# Nanobody variants against a Bacteroides DUF4248 protein

Target, a DUF4248 domain-containing protein from Bacteroides: MTSDVFRTSLRNIDTCRPASGIARHPAARQLENRSYGFKELAVLYFPNIAPASASIRLKAWIKDSPELLQALDETHYHLTARVLTPRQKDLIAVAFGSPF

Starting nanobody (VHH): DVQLVESGGGLVQAGGSLRLSCAASGFTIIDQTMYWGRQAPGKGREWVSGIFPRVDFTAYASSVKGRFTISRDNAKNTLYLQMNNLKPEDTALYYCARRNVDPRRPYQSDYWGQGTQVTVSS

Predicted structure:
């Protein structure tokens, strides 16, 4: 069928289950299931530096993660992308953990 | 306190198979991006294969894809590399590593073990 090897596994990583009664913490923030601007996501990971610097740093971490790059390549990701699909955002969060 | 200890290397004929093991202590491997790298004589280090935290996504260098399989046993806190159809160019010191991909700790280096030698004779 498809070569989308991540599809089932990544759904299992989106771990806030509605039926659990508690997402890990009742007041805890989590990433929304939507597209994010790349800079928008980067400032969540690096809130104490300028947004442009946050984008540069997040790109550097992605470049240094062959596992993540290979996963993102299957989603047609480009390092110049200004917008991340919900799936691309989820891959980054699996690799780096939640920004919260 | 982080420690990675590789085993399972050895001498094998071309076309043969080996299974490498990496026993981890000081952290839980399911929570980290883990990978195998190798260093051939006179060459730089080469990334071979990695596995994502908490999911079964695995990634491979093009030179080993279809021949090597990375896996983990979370109960034993152990990472594996099954190497099939080995070739002389696979001869290298193989090491297990934990990738530092936490953006909140940007200057921490990867952790790796001392490695296990794999030698493939023609």
């Amino acid at each position: 069928m498809t070569s989308d090897v991540f599809r089932t596994s990544l759904r299992n990583i989106d771990t806030c289950r509605p039926a659990s009664g508690i997402a890990r913490h009742p007041a805890a923030r989590q990433l929304e299931n939507r597209s994010y601007g790349f800079k928008e996501l980067a400032v969540l990971y690096f809130p104490n530096i300028a947004p442009a610097s946050a984008s540069i740093r997040l790109k550097a971490w992605i470049k240094d993660s062959p596992e993540l790059l290979q996963a993102l390549d299957e989603t047609h990701y480009h390092l110049t992308a200004r917008v991340l699909t919900p799936r691309q955002k989820d891959l980054i969060a699996v690799a780096f953990g939640s920004p919260f | 306190d982080v420690q990675l200890v590789e085993s399972g290397g050895g001498l094998v004929q071309a076309g043969g198979s080996l299974r490498l093991s990496c026993a981890a202590s000081g952290f839980t491997i399911i929570d980290q991006t883990m990978y195998w790298g190798r260093q051939a004589p006179g060459k730089g280090r080469e990334w071979v294969s990695g596995i994502f935290p908490r999911v079964d996504f695995t990634a491979y260098a093009s030179s080993v894809k279809g021949r090597f399989t990375i896996s983990r046993d979370n109960a034993k806190n152990t990472l594996y590399l099954q190497m099939n159809n080995l070739k002389p160019e696979d001869t290298a010191l193989y090491y297990c590593a934990r990738r530092n991909v936490d953006p909140r700790r940007p200057y921490q280096s990867d952790y790796w073990g001392q490695g296990t030698q794999v030698t493939v004779s023609s």

The site was largely helical. At one end, target E67 lay among binder T33, W47, F52, A59 and R99, with target Q70 and A71 nearby. At the other, target Y45, F46, W61 and F96 formed an aromatic patch that met the binder's CDR3 loop.

All structures and binding outcomes here were computed, not measured. Numbering is sequential along each chain and follows no antibody scheme. Each round changed the template, meaning the best binder up to that point.

## 1. R54Y, R99V

For R54Y with R99V, the model expected binding to fall sharply, and it found no reliable pose. R54 in CDR2 had only grazed target I13. R99 in CDR3 had formed a salt bridge with target E67, hydrogen-bonded to the backbone of D64 and rested against S65. Valine is short and uncharged, which made R99V the likelier cause, though it was not tested alone.

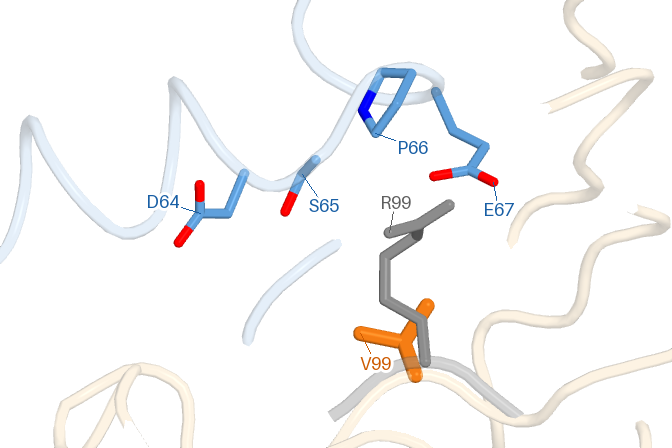
R99V overlaid on the template's pose, with the old side chain in gray, the new one in orange and target D64, S65, P66 and E67 in blue. Here and below, any dashes link polar atoms that lie close in one sampled model; a bond that most other predictions lack is treated as absent in the text.

## 2. Q32Y, P103I, P106M, Y107T

With Q32Y, P103I, P106M and Y107T, the binder was predicted to bind more strongly, and it became the template. P106 had only brushed target R57 and W61, whereas M106 lay against target F46, I49 and R57 and hydrogen-bonded to R57 through its backbone. Flexible, nonpolar methionine plausibly suited that surface.

I103 kept target Y45 and W61 but gave up F46 and F96. T107 skimmed target W61, and Y32 made no lasting contact. The pose shifted, and binder Q108 gained contacts with target W61 and S65. No single change could be credited.

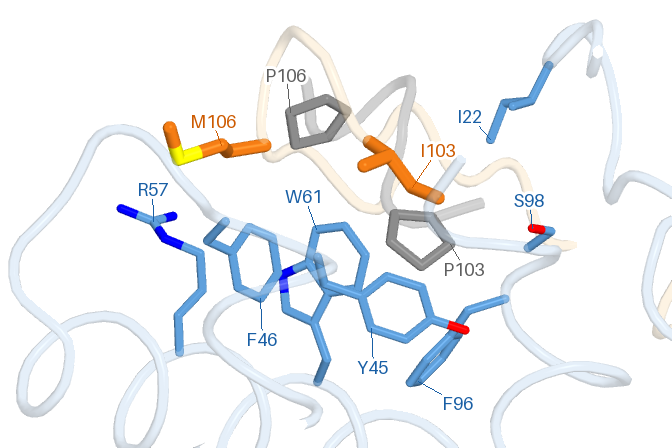
P103I and P106M in the new pose, near target Y45, F46, R57 and W61.

## 3. V55I, D56E, A59S, D102E

Against the target, the V55I, D56E, A59S and D102E variant was predicted to perform on par with the template, which was kept. I55 settled against target S9, while S59 kept target Q70 but lost E67. Position 56 stayed free of steady contacts and 102 still grazed target W61. These conservative changes apparently altered little that mattered.

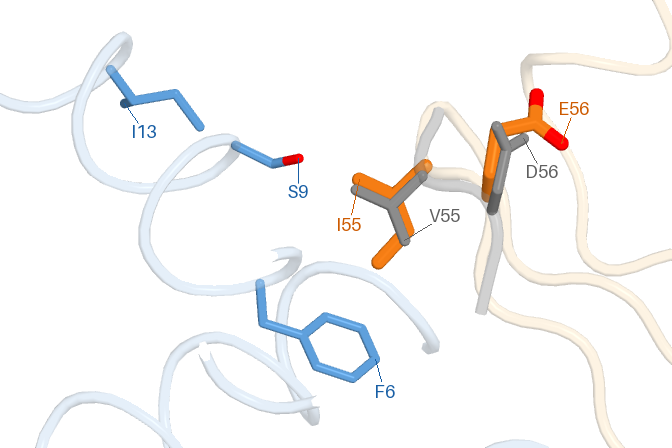
V55I and D56E near target F6, S9 and I13.

## 4. R54N

After R54N, the complex was expected to form about as readily, and the template stayed. Neither side chain held a contact with the target, although binder F52 picked up target A95. The positive charge at 54 seemed dispensable.

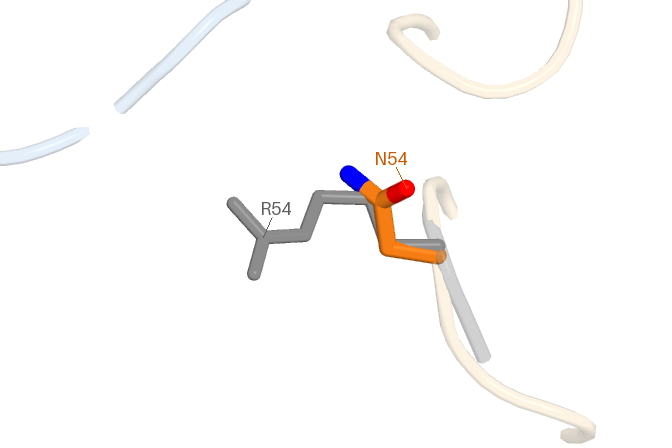
R54N in the new pose, with no target residue close enough to draw.

## 5. I30D, G50H, N100T, M106W

For I30D, G50H, N100T and M106W, the model expected a steep drop in binding and could not place the binder with confidence. I30 and N100 had made no lasting contacts. G50 had sat at the edge of target E67, and M106 against target F46, I49 and R57. A bulky ring at either position may have crowded the interface, but the four changes were not separated.

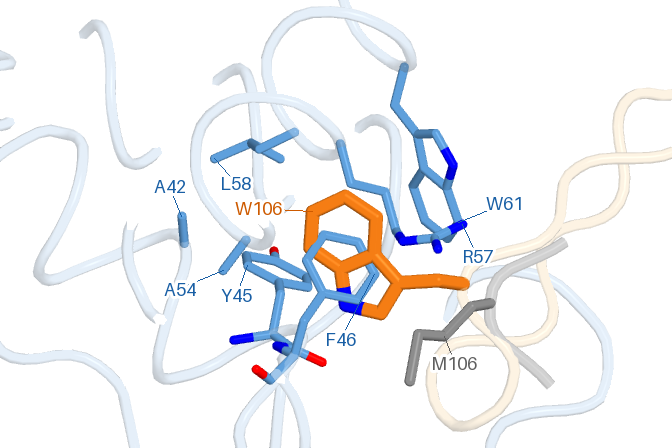
M106W overlaid on the template's pose, near target Y45, F46, R57 and W61.

## 6. D31N, T33D, V55L, A59V

The binder carrying D31N, T33D, V55L and A59V was predicted to bind far more weakly, with no dependable pose. T33 and A59 had both touched target E67, whereas D31 and V55 had contributed little contact. Aspartate at 33 would put one negative charge beside another, so repulsion was a plausible but unproven cause.

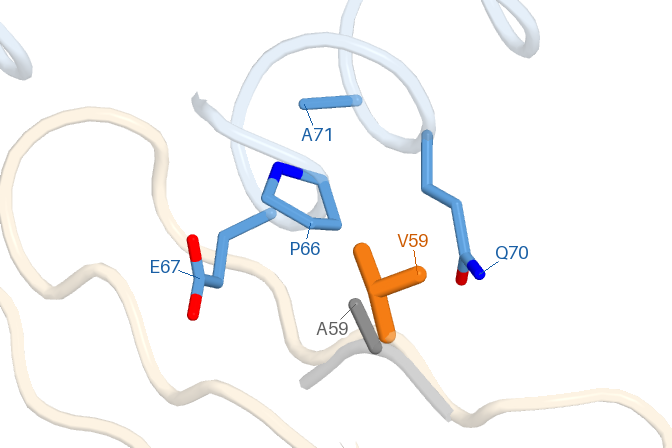
A59V overlaid on the template's pose, near target E67, Q70 and A71.

## 7. F57L

The F57L variant performed better than the template in the prediction and replaced it. F57 in CDR2 had lain against target F6, Q70, A71 and E74, while leucine only brushed A71 and L91. The pose shifted, and binder R99 added packing against target E67. The lost contacts did not explain the gain, though removing the ring may have let the binder seat better.

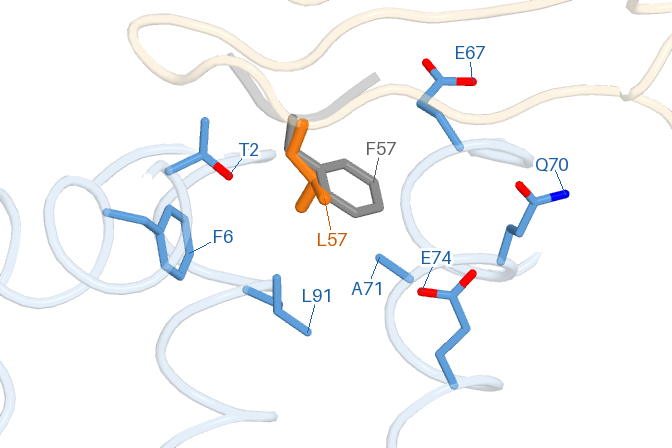
F57L among target F6, Q70, A71, E74 and L91.

## 8. R99F, Q108V

After R99F and Q108V, the complex was expected to form far less readily, and its pose was uncertain. R99 had made polar bonds to target D64 and E67, while Q108 had touched target W61 and hydrogen-bonded to S65. Neither new side chain could supply those bonds. As in round 1, losing the positive charge beside target E67 was a suspect.

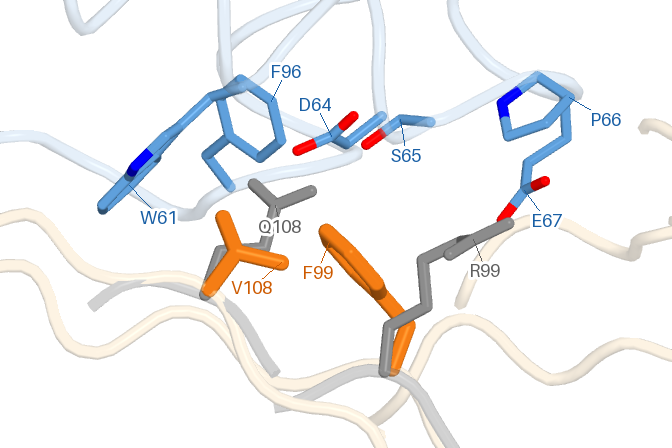
R99F and Q108V overlaid on the template's pose, near target W61, D64, S65 and E67.

## 9. V55M, R99Y, I103D, R104I

For V55M, R99Y, I103D and R104I, the model expected binding to fall heavily and gave no trustworthy pose. V55 and R104 had been peripheral. Tyrosine at 99 could not form the salt bridge to target E67, and aspartate at 103 put a charge where isoleucine had met target Y45 and W61. Either could have been costly.

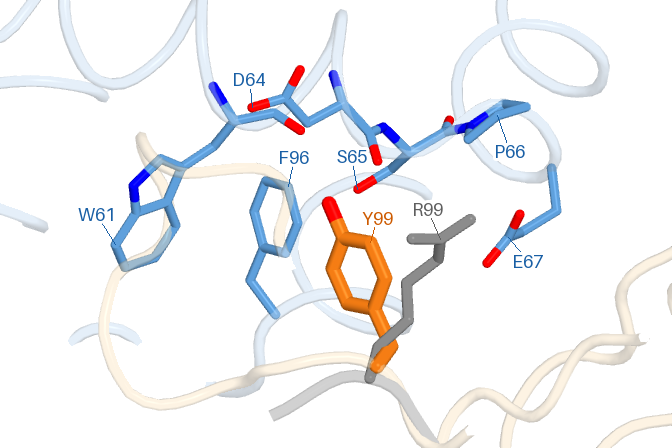
R99Y overlaid on the template's pose, near target W61, D64, S65 and E67.

## 10. V101F, R104M, T107M, Q108W

With V101F, R104M, T107M and Q108W, predicted binding was far weaker than the template's. F101 still met target W61 and F96, and W108 touched both but lacked glutamine's hydrogen bond to target S65. The new methionines made little or no contact. As the pose moved, binder I103 lost target W61 and binder M106 lost target I49, suggesting that the large rings displaced their CDR3 neighbours.

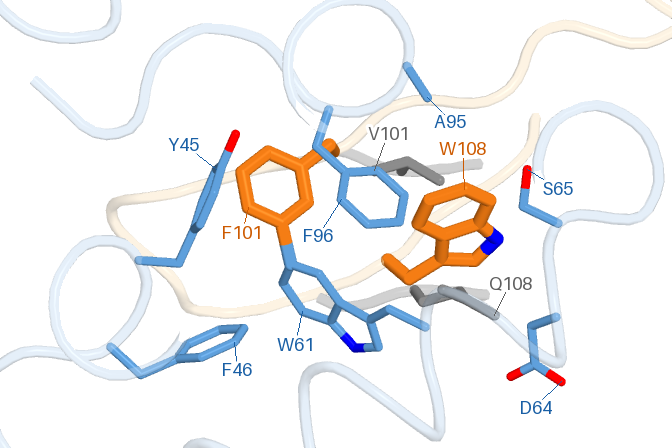
Q108W and V101F near target W61, S65 and F96.

## 11. V55I, R99K

Against the target, the V55I and R99K variant was modelled as roughly equal to the template and was not carried forward. I55 made fuller contact with target V94. K99 kept the hydrogen bond to the backbone of target D64 but showed no salt bridge to E67. A long, positive side chain therefore seemed sufficient, even without that particular pairing.

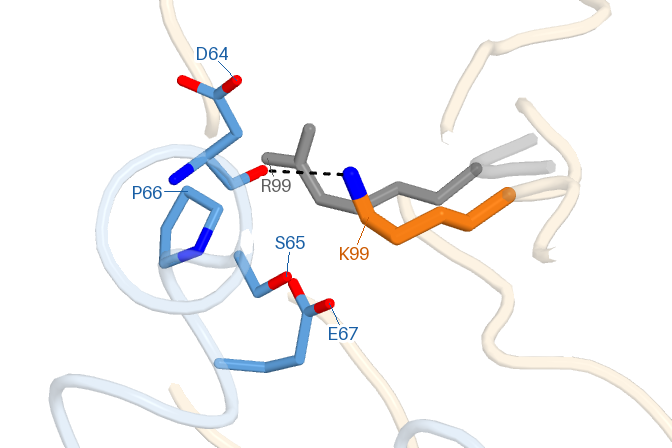
R99K near target D64, S65, P66 and E67.

## 12. G50A, Q108L

After G50A and Q108L, the complex was expected to form more readily, and this variant became the template. Alanine's methyl group rested on target E67, which glycine had hardly reached. L108 stayed on target W61 and gave up the hydrogen bond to S65.

Elsewhere, binder W47 lost its hydrogen bond to target E67, binder R99 kept only its salt bridge, and binder F52 left target A71. Better nonpolar fit may have outweighed these losses, but neither change was tested alone.

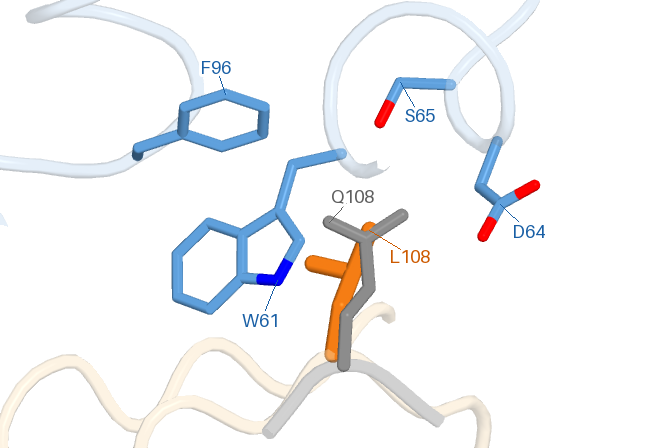
Q108L near target W61, D64, S65 and F96.

## 13. L108Y

For L108Y, the model expected binding to fall. Tyrosine kept target W61, added D64 and F96, and hydrogen-bonded to S65 and the D64 backbone. The extra contacts did not account for the result. The pose shifted, so making room for the ring may have cost more than they returned.

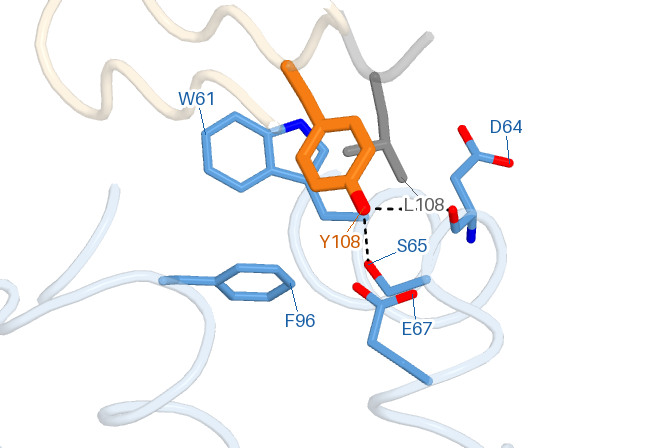
L108Y near target W61, D64, S65 and F96.

## 14. D31E, R99Y

The binder with D31E and R99Y was predicted to bind far more weakly and had no reliable pose. D31 in CDR1 had held no contact, and glutamate preserved its charge. Suspicion fell on R99Y, which replaced the positive partner of target E67 with a neutral ring.

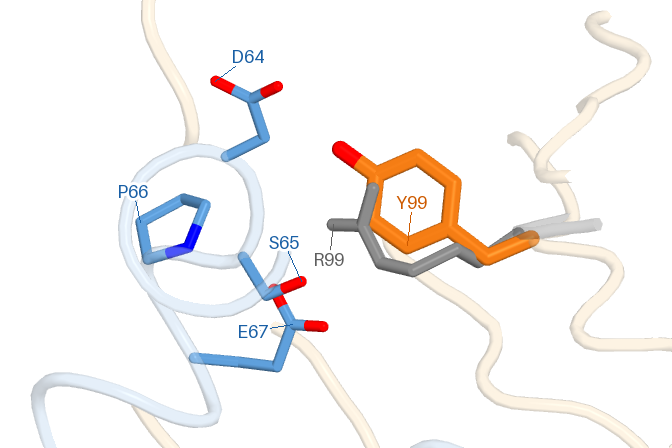
R99Y overlaid on the template's pose, near target D64, S65, P66 and E67.

## 15. A59L, V101L

The A59L and V101L variant performed far worse than the template in the prediction. L59 kept target E67 but traded Q70 for A71, and L101 met target W61 and F96 as valine had. In the shifted pose, binder W47 gained target Q70 and binder R99 gained target S65. The contacts offered no clear explanation, although both changes added bulk within the interface.

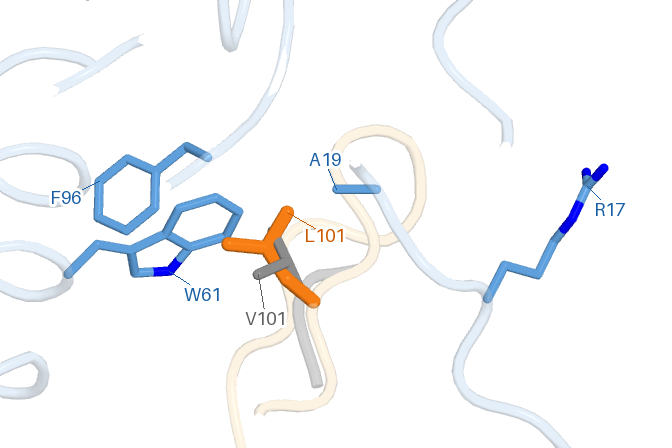
V101L in the new pose, near target W61 and F96.

## 16. D31E, A59N

After D31E and A59N, the complex was expected to form about as readily, so the template was retained. N59 kept target E67 and Q70 and added a hydrogen bond to the E67 backbone, while binder W47 gained target Q70. E31 made no steady contact, and its tolerance here pointed further to R99Y as the problem in round 14.

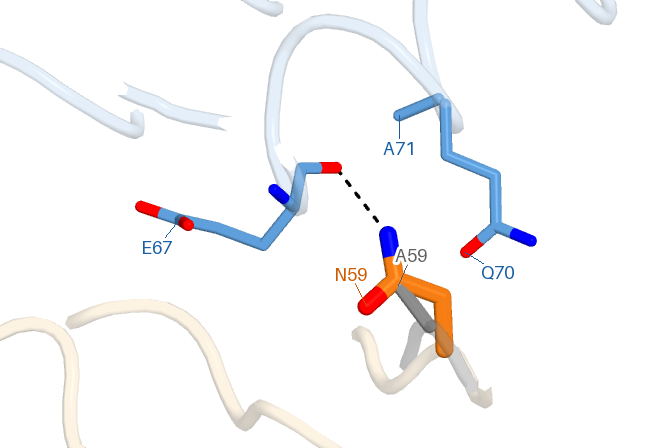
A59N near target E67, Q70 and A71.

## 17. V101L, L108H

For V101L with L108H, the model expected a large loss of binding. Both positions kept their target partners, but the pose moved. Binder Y60 lost its backbone hydrogen bond to target Q70, and binder M106 lost target F46 and I49. New contacts, including a salt bridge from binder K65 to target E74, apparently did not compensate. As in rounds 10 and 15, a larger residue at 101 may have pushed the binder out of position.

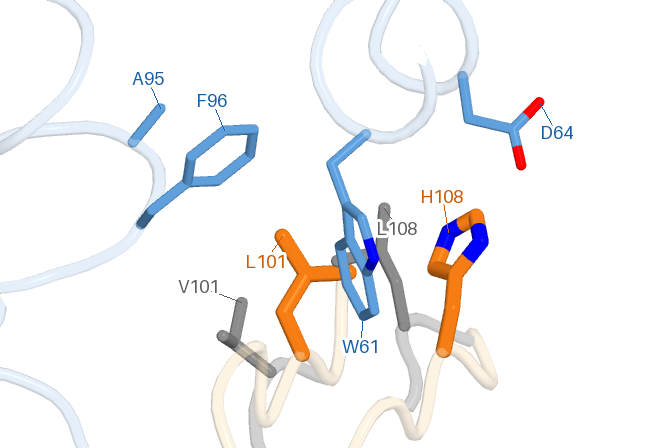
V101L and L108H in the new pose, near target W61, D64 and F96.

## 18. A59I, I103L

With A59I and I103L, the binder was predicted to bind about as strongly as the template, which stayed. I59 added target A71 to E67 and Q70, and L103 kept target Y45 and W61. The pose shifted, with new contacts to target S65, Q70 and E74. Position 59 evidently could accept some bulk, making V101L the likelier cause in round 15.

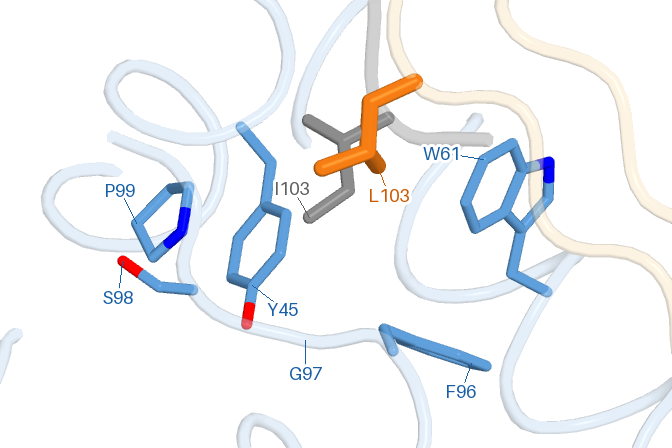
I103L near target Y45, W61 and F96.

## The best design

The round 12 variant was the best overall and was predicted to bind far better than the start, with a confidently modelled interface. It carried Q32Y, G50A, F57L, P103I, P106M, Y107T and Q108L.

Final sequence: DVQLVESGGGLVQAGGSLRLSCAASGFTIIDYTMYWGRQAPGKGREWVSAIFPRVDLTAYASSVKGRFTISRDNAKNTLYLQMNNLKPEDTALYYCARRNVDIRRMTLSDYWGQGTQVTVSS

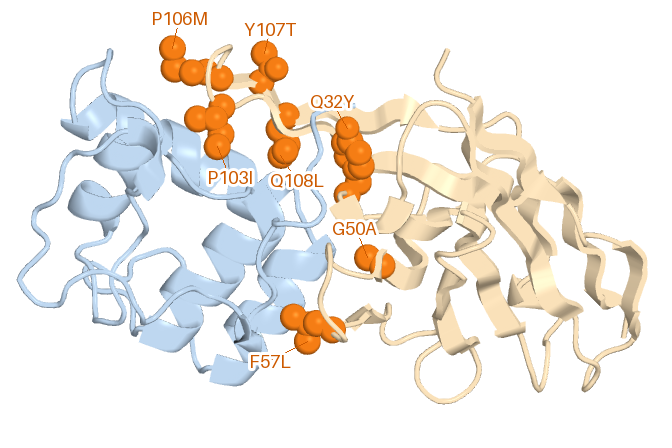
The final complex, with the target in pale blue, the binder in pale orange and the side chains that differ from the start as orange spheres.

## What this target wants from a binder

Near target D64 and E67, the predictions favored a long, positive side chain at binder position 99, either arginine or lysine. Binder T33, W47, A50, F52 and A59 enclosed target E67, and the backbone of binder Y60 held target Q70. Leucine was favored over phenylalanine at binder position 57, while 59 tolerated serine, asparagine and isoleucine.

On the target's aromatic patch, the predictions favored nonpolar, nonaromatic CDR3 side chains: valine at 101, isoleucine or leucine at 103, methionine at 106 and leucine at 108.

They disfavored tyrosine at binder position 108. Less certainly, since these changes came in combinations, they also disfavored neutral residues at 99, anything larger than valine at 101, aspartate at 33 or 103, and other rings at 50, 106 or 108. Matching size and charge appeared to matter more than adding contacts.